The target is a thioredoxin family protein from Bacillales.

Target sequence: MNEWTKEQFLKRLEKGDSGTLYLYTPLCGTCKVAGKMVEVLHEMFPKLSMGKADVNYLPDLAGKFQIESVPCLLLFKNGEVIEKIYAFYSVPFLYEKLTSL

Starting nanobody, numbered sequentially along the chain: QVQLQESGGGLVQAGGSLRLSCTTSGRLASGALLSWFRQAPGEEREFVGAISVGSGPTYYADSVKGRFTISRDNAKNTFYLQMNSLKTEDTAVYYCAARELVDIGGELELMQYWGQGTQVTVSS

In silico complex, binder last:
Amino acid sequence: MNEWTKEQFLKRLEKGDSGTLYLYTPLCGTCKVAGKMVEVLHEMFPKLSMGKADVNYLPDLAGKFQIESVPCLLLFKNGEVIEKIYAFYSVPFLYEKLTSL
Amino acid sequence: QVQLQESGGGLVQAGGSLRLSCTTSGRLASGALLSWFRQAPGEEREFVGAISVGSGPTYYADSVKGRFTISRDNAKNTFYLQMNSLKTEDTAVYYCAARELVDIGGELELMQYWGQGTQVTVSS
């Protein structure tokens, strides 16, 4: 997955894209395995816009979407953020979430 | 630790059918995801479909929806890809894969297992 800036993410919303933004920090212990789960999903959903970002560089975005912790997966559909996921559980769980996008 | 082996590939005429099998050498966790992928020469690997080991729906790529069906036999540690109405563009090496989240020494790890592939060739 590509690292996104705030501007790159907002532009994808502006274009009406559907996909995910994976939010992490380098010091987050669970973000390593969560990130690997999202990479598996990226392989399975080639038509979705999927990116990642270190939330420390996105304070305005974290405030706007009320990001309270990492790891966090933002789901957006047709240019609108529709869900925040903090508990990833399993690859099948996330897969089912992404099939609605 | 877990090994996957595909079988059932071969040569078939367009419009025909094949059933692929994927057998696992061990038990997978009930939350594991079982998937089929394919790769044609010079192409990137493409998702075909998925089913969970536990309960849950099957999922298919648009290119195969309505023609391919995934099923499983948990007692035999085997899952299947039934391919009907085959087209020449279905020609590829088909891979099965399994992904599961395992606890190793108190740490969660994402384990990924891949088969070696089986060739499917659809002639016109």

All structures and binding outcomes here were predicted computationally, and none was measured.

## Variant 1: G31N

G31N, in CDR1, increased predicted affinity and became the current lead. Asn31 only grazed the target's Ser90 and Pro92, as glycine had, while the binder's Tyr59 lost its packing against target Glu96. These contacts did not explain the gain.

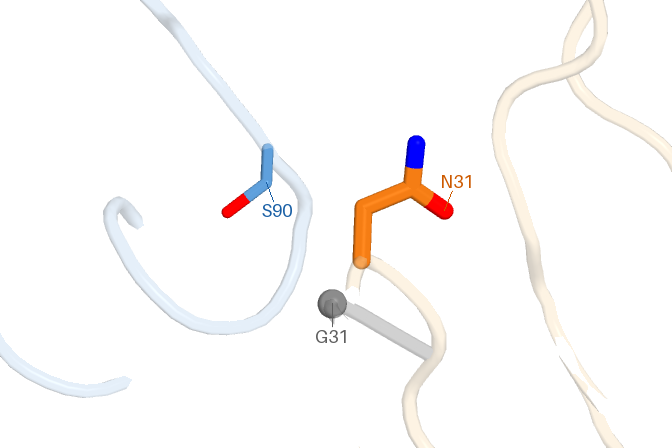
G31N near target Ser90, with the old residue in gray, the new side chain in orange and the target in blue. In every panel, a dashed line is a polar contact in that particular model; only those that persist from model to model count as bonds in the text.

## Variant 2: L110Y+Q112W

Predicted affinity decreased sharply with L110Y+Q112W, both in CDR3. In the current lead, Leu110 lay against the target's helical Lys36 and Met37, and Gln112 just reached target Val40. The variant could not be placed reliably. The aromatic rings may have been too bulky, though their separate effects were unresolved.

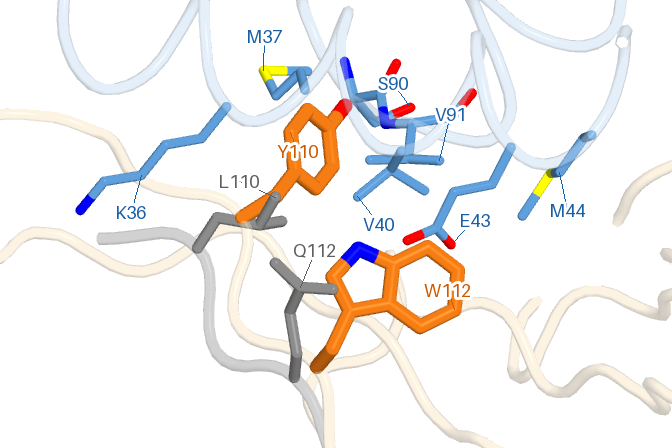
L110Y+Q112W overlaid on the earlier pose, near target Lys36, Met37 and Val40.

## Variant 3: S52Y

The CDR2 replacement S52Y caused a large decrease in predicted affinity. The small serine had rested against target Pro92, and with tyrosine no dependable binding mode emerged. There was probably too little room for a ring beside the rigid proline.

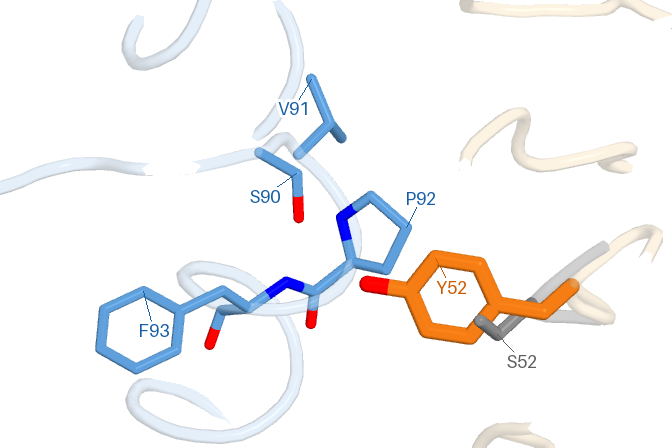
S52Y overlaid on the earlier pose, near target Ser90 to Phe93.

## Variant 4: Y59N+L110T

With Y59N+L110T, predicted affinity decreased steeply. Tyr59 in CDR2 had covered target Tyr95 and Thr99, while Leu110 had met target Lys36 and Met37. Both replacements were smaller and more polar, so lost hydrophobic surface was a plausible cause, but the variant's placement was too uncertain to confirm it.

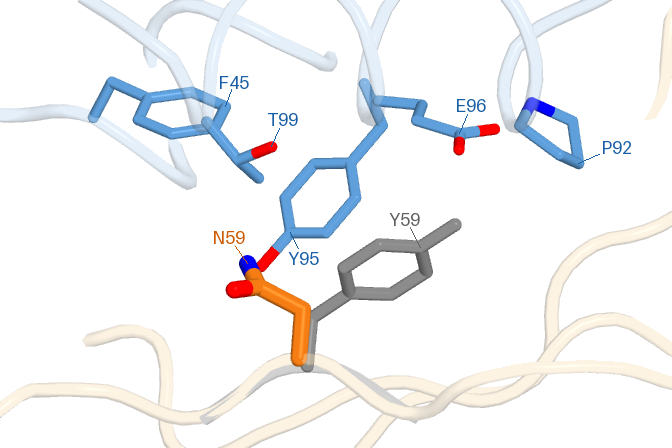
Y59N overlaid on the earlier pose, near target Tyr95, Glu96 and Thr99.

## Variant 5: R99F

R99F in CDR3 increased predicted affinity and joined G31N in the current lead. Arginine had packed against target Val40 and formed a salt bridge with Glu43. Phenylalanine gave up that bridge, kept Val40 and added target Met44. This nonpolar stretch of helix apparently rewarded an aromatic ring more than a charge, perhaps because the binder's framework Arg45 already paired with Glu43.

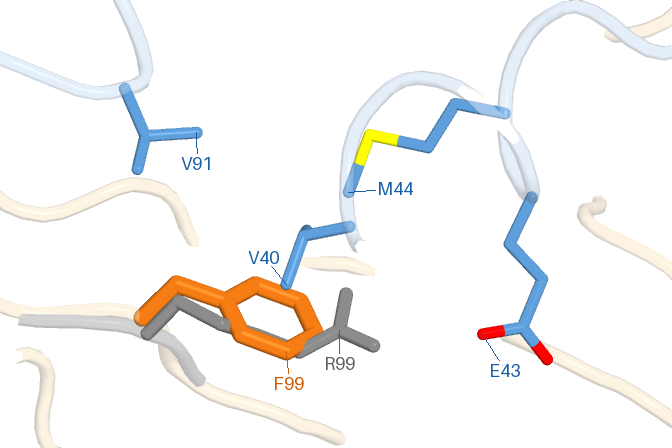
R99F beside target Val40, Glu43 and Met44.

## Variant 6: L33Y

Predicted affinity decreased greatly with L33Y in CDR1. Leucine had nestled among the target's Met44, Val91 and Pro92, whereas the tyrosine variant found no convincing position. A rigid ring with a polar tip may fit this hydrophobic cluster poorly.

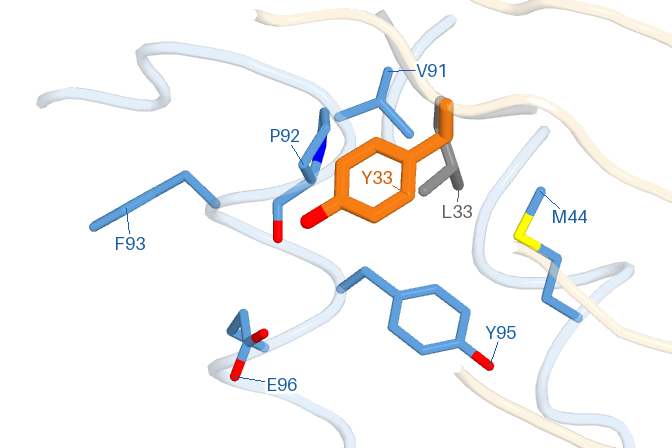
L33Y overlaid on the earlier pose, near target Met44, Val91 and Pro92.

## Variant 7: L33S+L110V

L33S+L110V brought a large decrease in predicted affinity. It shortened the leucine facing target Met44, Val91 and Pro92 along with the one facing Lys36 and Met37, and the modelled complex became unreliable. Both patches may have been left underfilled, although neither replacement could be blamed individually.

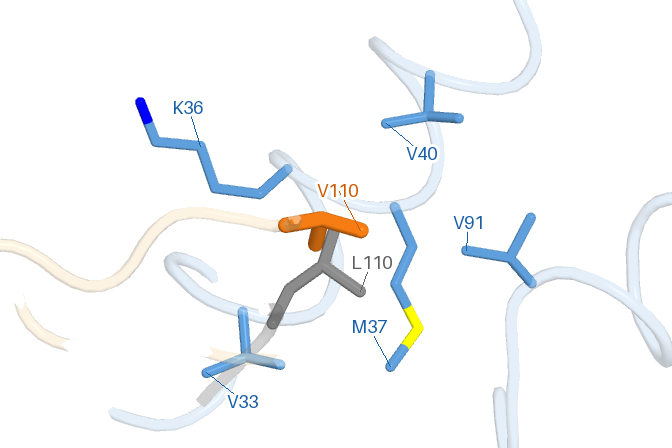
L110V beside target Lys36, Met37 and Val40.

## Variant 8: P57G+L101F

Combining P57G in CDR2 with L101F in CDR3 decreased predicted affinity sharply. Pro57 had leaned on target Glu96, and Leu101 on target Met37. No trustworthy new contacts could be assigned. Glycine may have loosened CDR2, phenylalanine may have crowded the target helix, or both may have contributed.

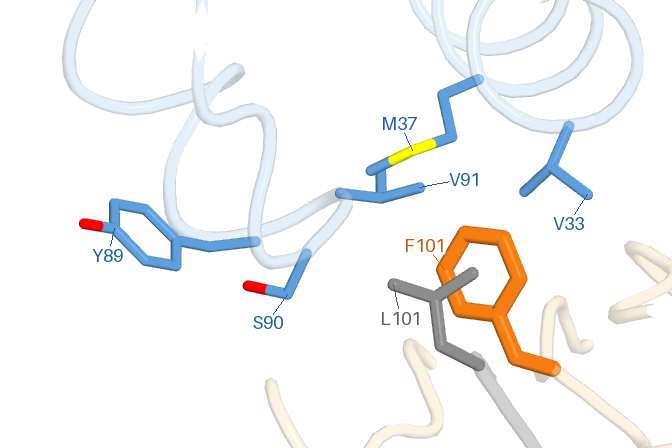
L101F beside target Val33, Met37 and Tyr89.

## Variant 9: A32G

Predicted affinity increased with A32G in CDR1, and the replacement was carried forward. Alanine and glycine both only brushed target Pro92. Elsewhere, the binder's Tyr59 regained its packing against target Glu96, while framework Phe37 lost its packing against target Glu43. The benefit therefore seemed indirect, with a more flexible backbone perhaps letting the binder settle differently.

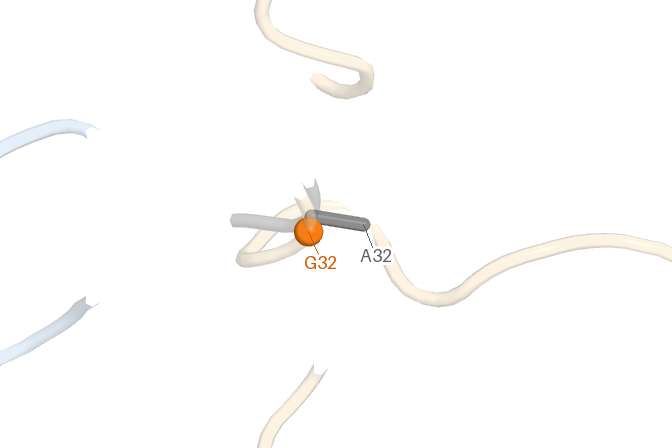
A32G, with no target residue close enough to be drawn.

## Variant 10: S52M

S52M decreased predicted affinity by a wide margin. In the current lead, Ser52 touched target Pro92 only lightly. Methionine packed against both Pro92 and Glu96, but the binder's Leu33 lost contact with target Val91. Together with S52Y, this suggested that bulk at position 52 disturbs the surrounding fit, even when the side chain gains contacts of its own.

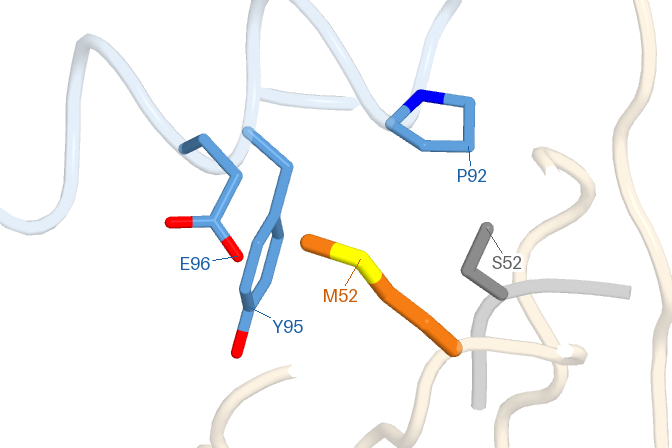
S52M beside target Pro92, Tyr95 and Glu96.

## Variant 11: N31T

A large decrease in predicted affinity followed N31T. Asparagine had skimmed target Ser90, Val91 and Pro92, and threonine still skimmed Ser90 and Pro92. The clearer change was at the binder's Tyr59, which lost both its hydrogen bond and its packing with target Glu96. Threonine branches close to the backbone, unlike glycine or asparagine, and may have reshaped CDR1 and shifted the adjacent loop.

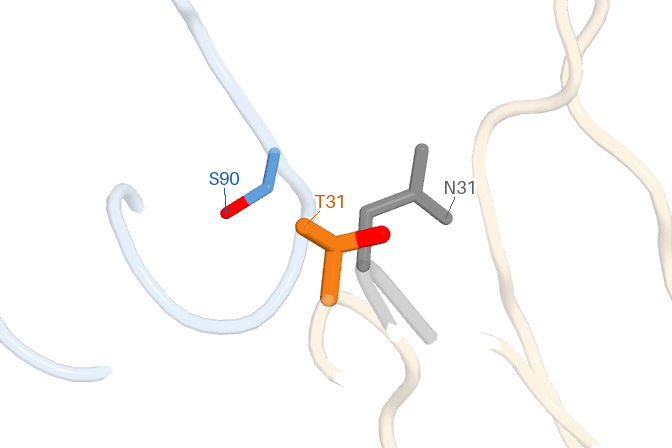
N31T beside target Ser90.

## Variant 12: L101W

L101W strongly decreased predicted affinity. Leucine had sat against target Met37, but with tryptophan the binder had no well-defined position. The indole was probably too large for the site, a reading consistent with the earlier variant containing L101F.

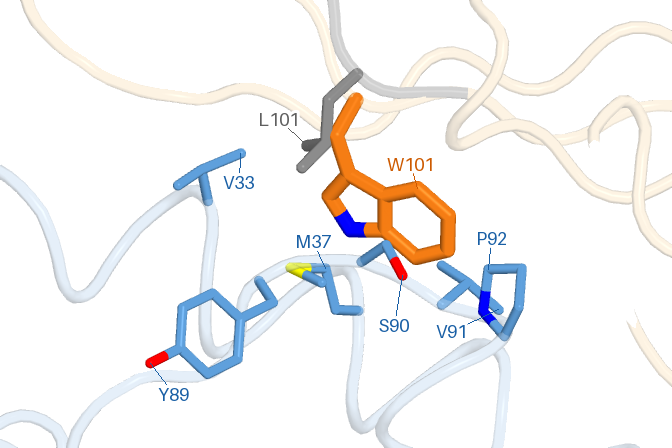
L101W overlaid on the earlier pose, near target Val33, Met37 and Tyr89.

## Variant 13: L33M+Y59W

L33M+Y59W increased predicted affinity, and both replacements entered the current lead. Met33 kept leucine's contacts with target Met44, Val91 and Pro92 and extended to Tyr95. Trp59 stayed against target Tyr95 and added Pro92, giving up tyrosine's packing and hydrogen bond with Glu96.

Flexible, nonpolar methionine could plausibly follow a surface that Tyr33 could not, while tryptophan offered a broader face to the same patch. Neither was tested alone, so the gain belonged to the pair.

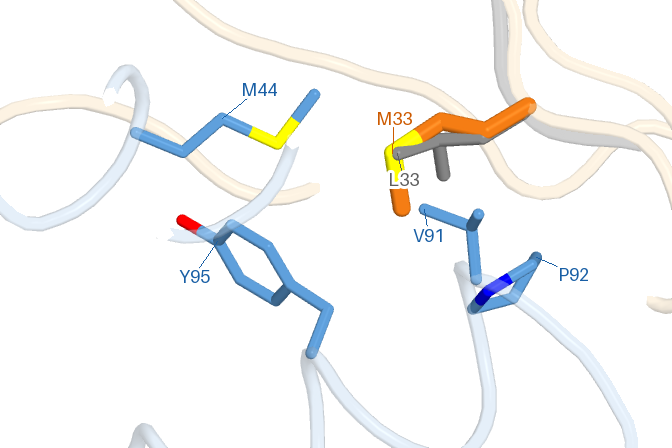
L33M among target Met44, Val91, Pro92 and Tyr95.

## Variant 14: L110S

Predicted affinity decreased steeply with L110S. Leucine had packed against target Lys36 and Met37, and the serine variant gave no credible complex. A short polar side chain presumably could not cover the methionine or the hydrocarbon part of the lysine.

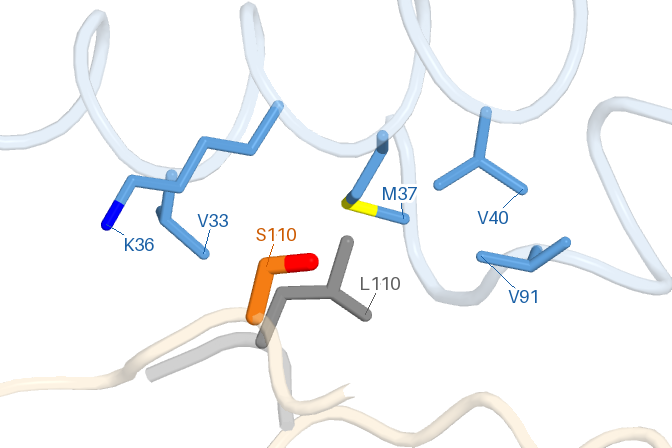
L110S overlaid on the earlier pose, near target Lys36 and Met37.

## Variant 15: L101V

L101V left predicted affinity essentially unchanged, so the current lead kept leucine. Valine preserved the contact with target Met37. The binder's Phe37 and Leu108 also gained packing against target Glu43 and Val33, respectively, without a net benefit. Position 101 thus appeared to tolerate a smaller aliphatic residue.

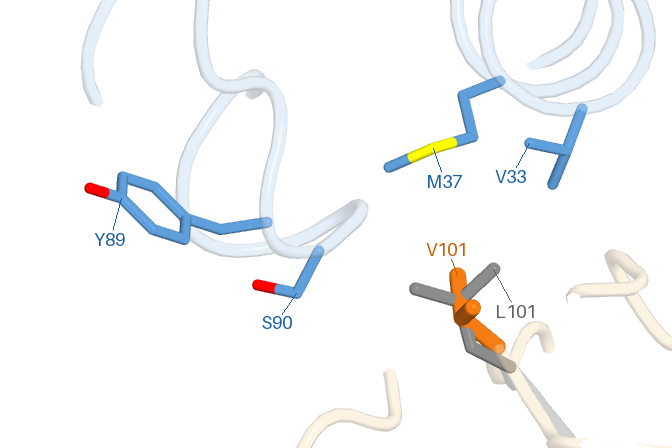
L101V beside target Val33, Met37 and Tyr89.

## Variant 16: L110Y

On its own, L110Y produced a large decrease in predicted affinity. Leucine's fit against target Lys36 and Met37 gave way to an uncertain binding mode. Tyrosine was therefore unfavorable even without Q112W, and alongside L110S this pointed to a site selective for both size and nonpolar character.

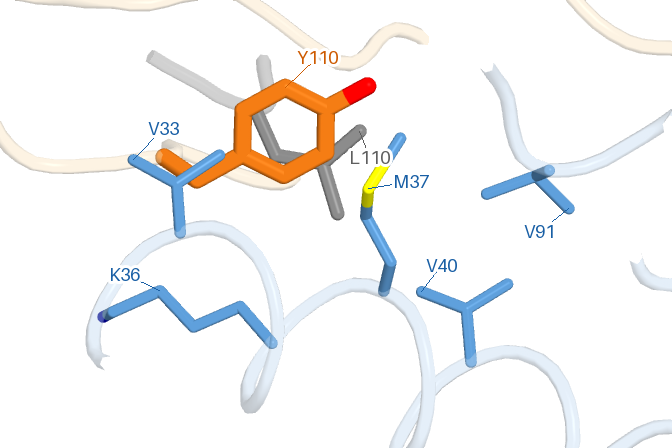
L110Y beside target Lys36, Met37 and Val40.

## Variant 17: L108Y+L110P

The CDR3 pair L108Y+L110P decreased predicted affinity greatly. Leu108 had made only glancing contact with target Val33, while Leu110 had rested on target Lys36 and Met37. The variant could not be positioned with confidence. Proline may have removed that packing and distorted the loop, though a cost from Tyr108 could not be excluded.

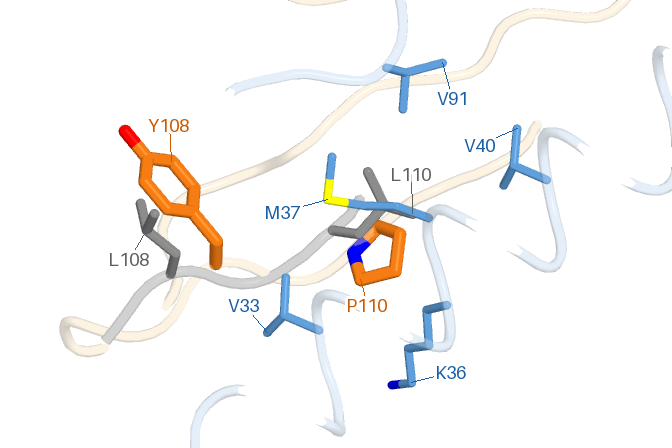
L108Y+L110P near target Val33, Lys36 and Met37.

## The best design and what the predictions favor

The best design was variant 13, which carried G31N+A32G+L33M+Y59W+R99F. Its predicted affinity was far higher than that of the starting nanobody, and its interface was modelled with confidence.

Final sequence: QVQLQESGGGLVQAGGSLRLSCTTSGRLASNGMLSWFRQAPGEEREFVGAISVGSGPTWYADSVKGRFTISRDNAKNTFYLQMNSLKTEDTAVYYCAAFELVDIGGELELMQYWGQGTQVTVSS

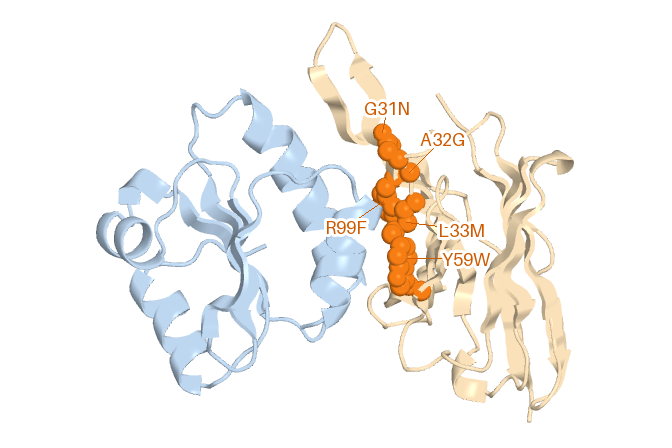
The whole final complex, with the target in pale blue, the binder in pale orange and the side chains that differ from the start as orange spheres.

The predictions favored close-fitting hydrophobic cover over the target's helices. Around target Pro92 and Tyr95, the preferred combination was flexible Met33 with aromatic Trp59. Target Met44 was covered by the binder's Met33, Phe37, Phe47 and Phe99, the last also meeting target Val40 and outperforming arginine. Target Met37 was best served by aliphatic side chains: leucine or valine at binder position 101, and leucine at 110, where every variant with a replacement fared much worse. Framework Arg45 and Asp62 added salt bridges to target Glu43 and Lys47, though neither position was varied.

Where CDR1 scarcely met the target, the predictions favored Asn31 and Gly32, possibly for their effect on loop shape, and they preferred a small serine at position 52 in CDR2. They argued against threonine at 31, tyrosine at 33, bulky residues at 52, tryptophan at 101, and serine or tyrosine at 110.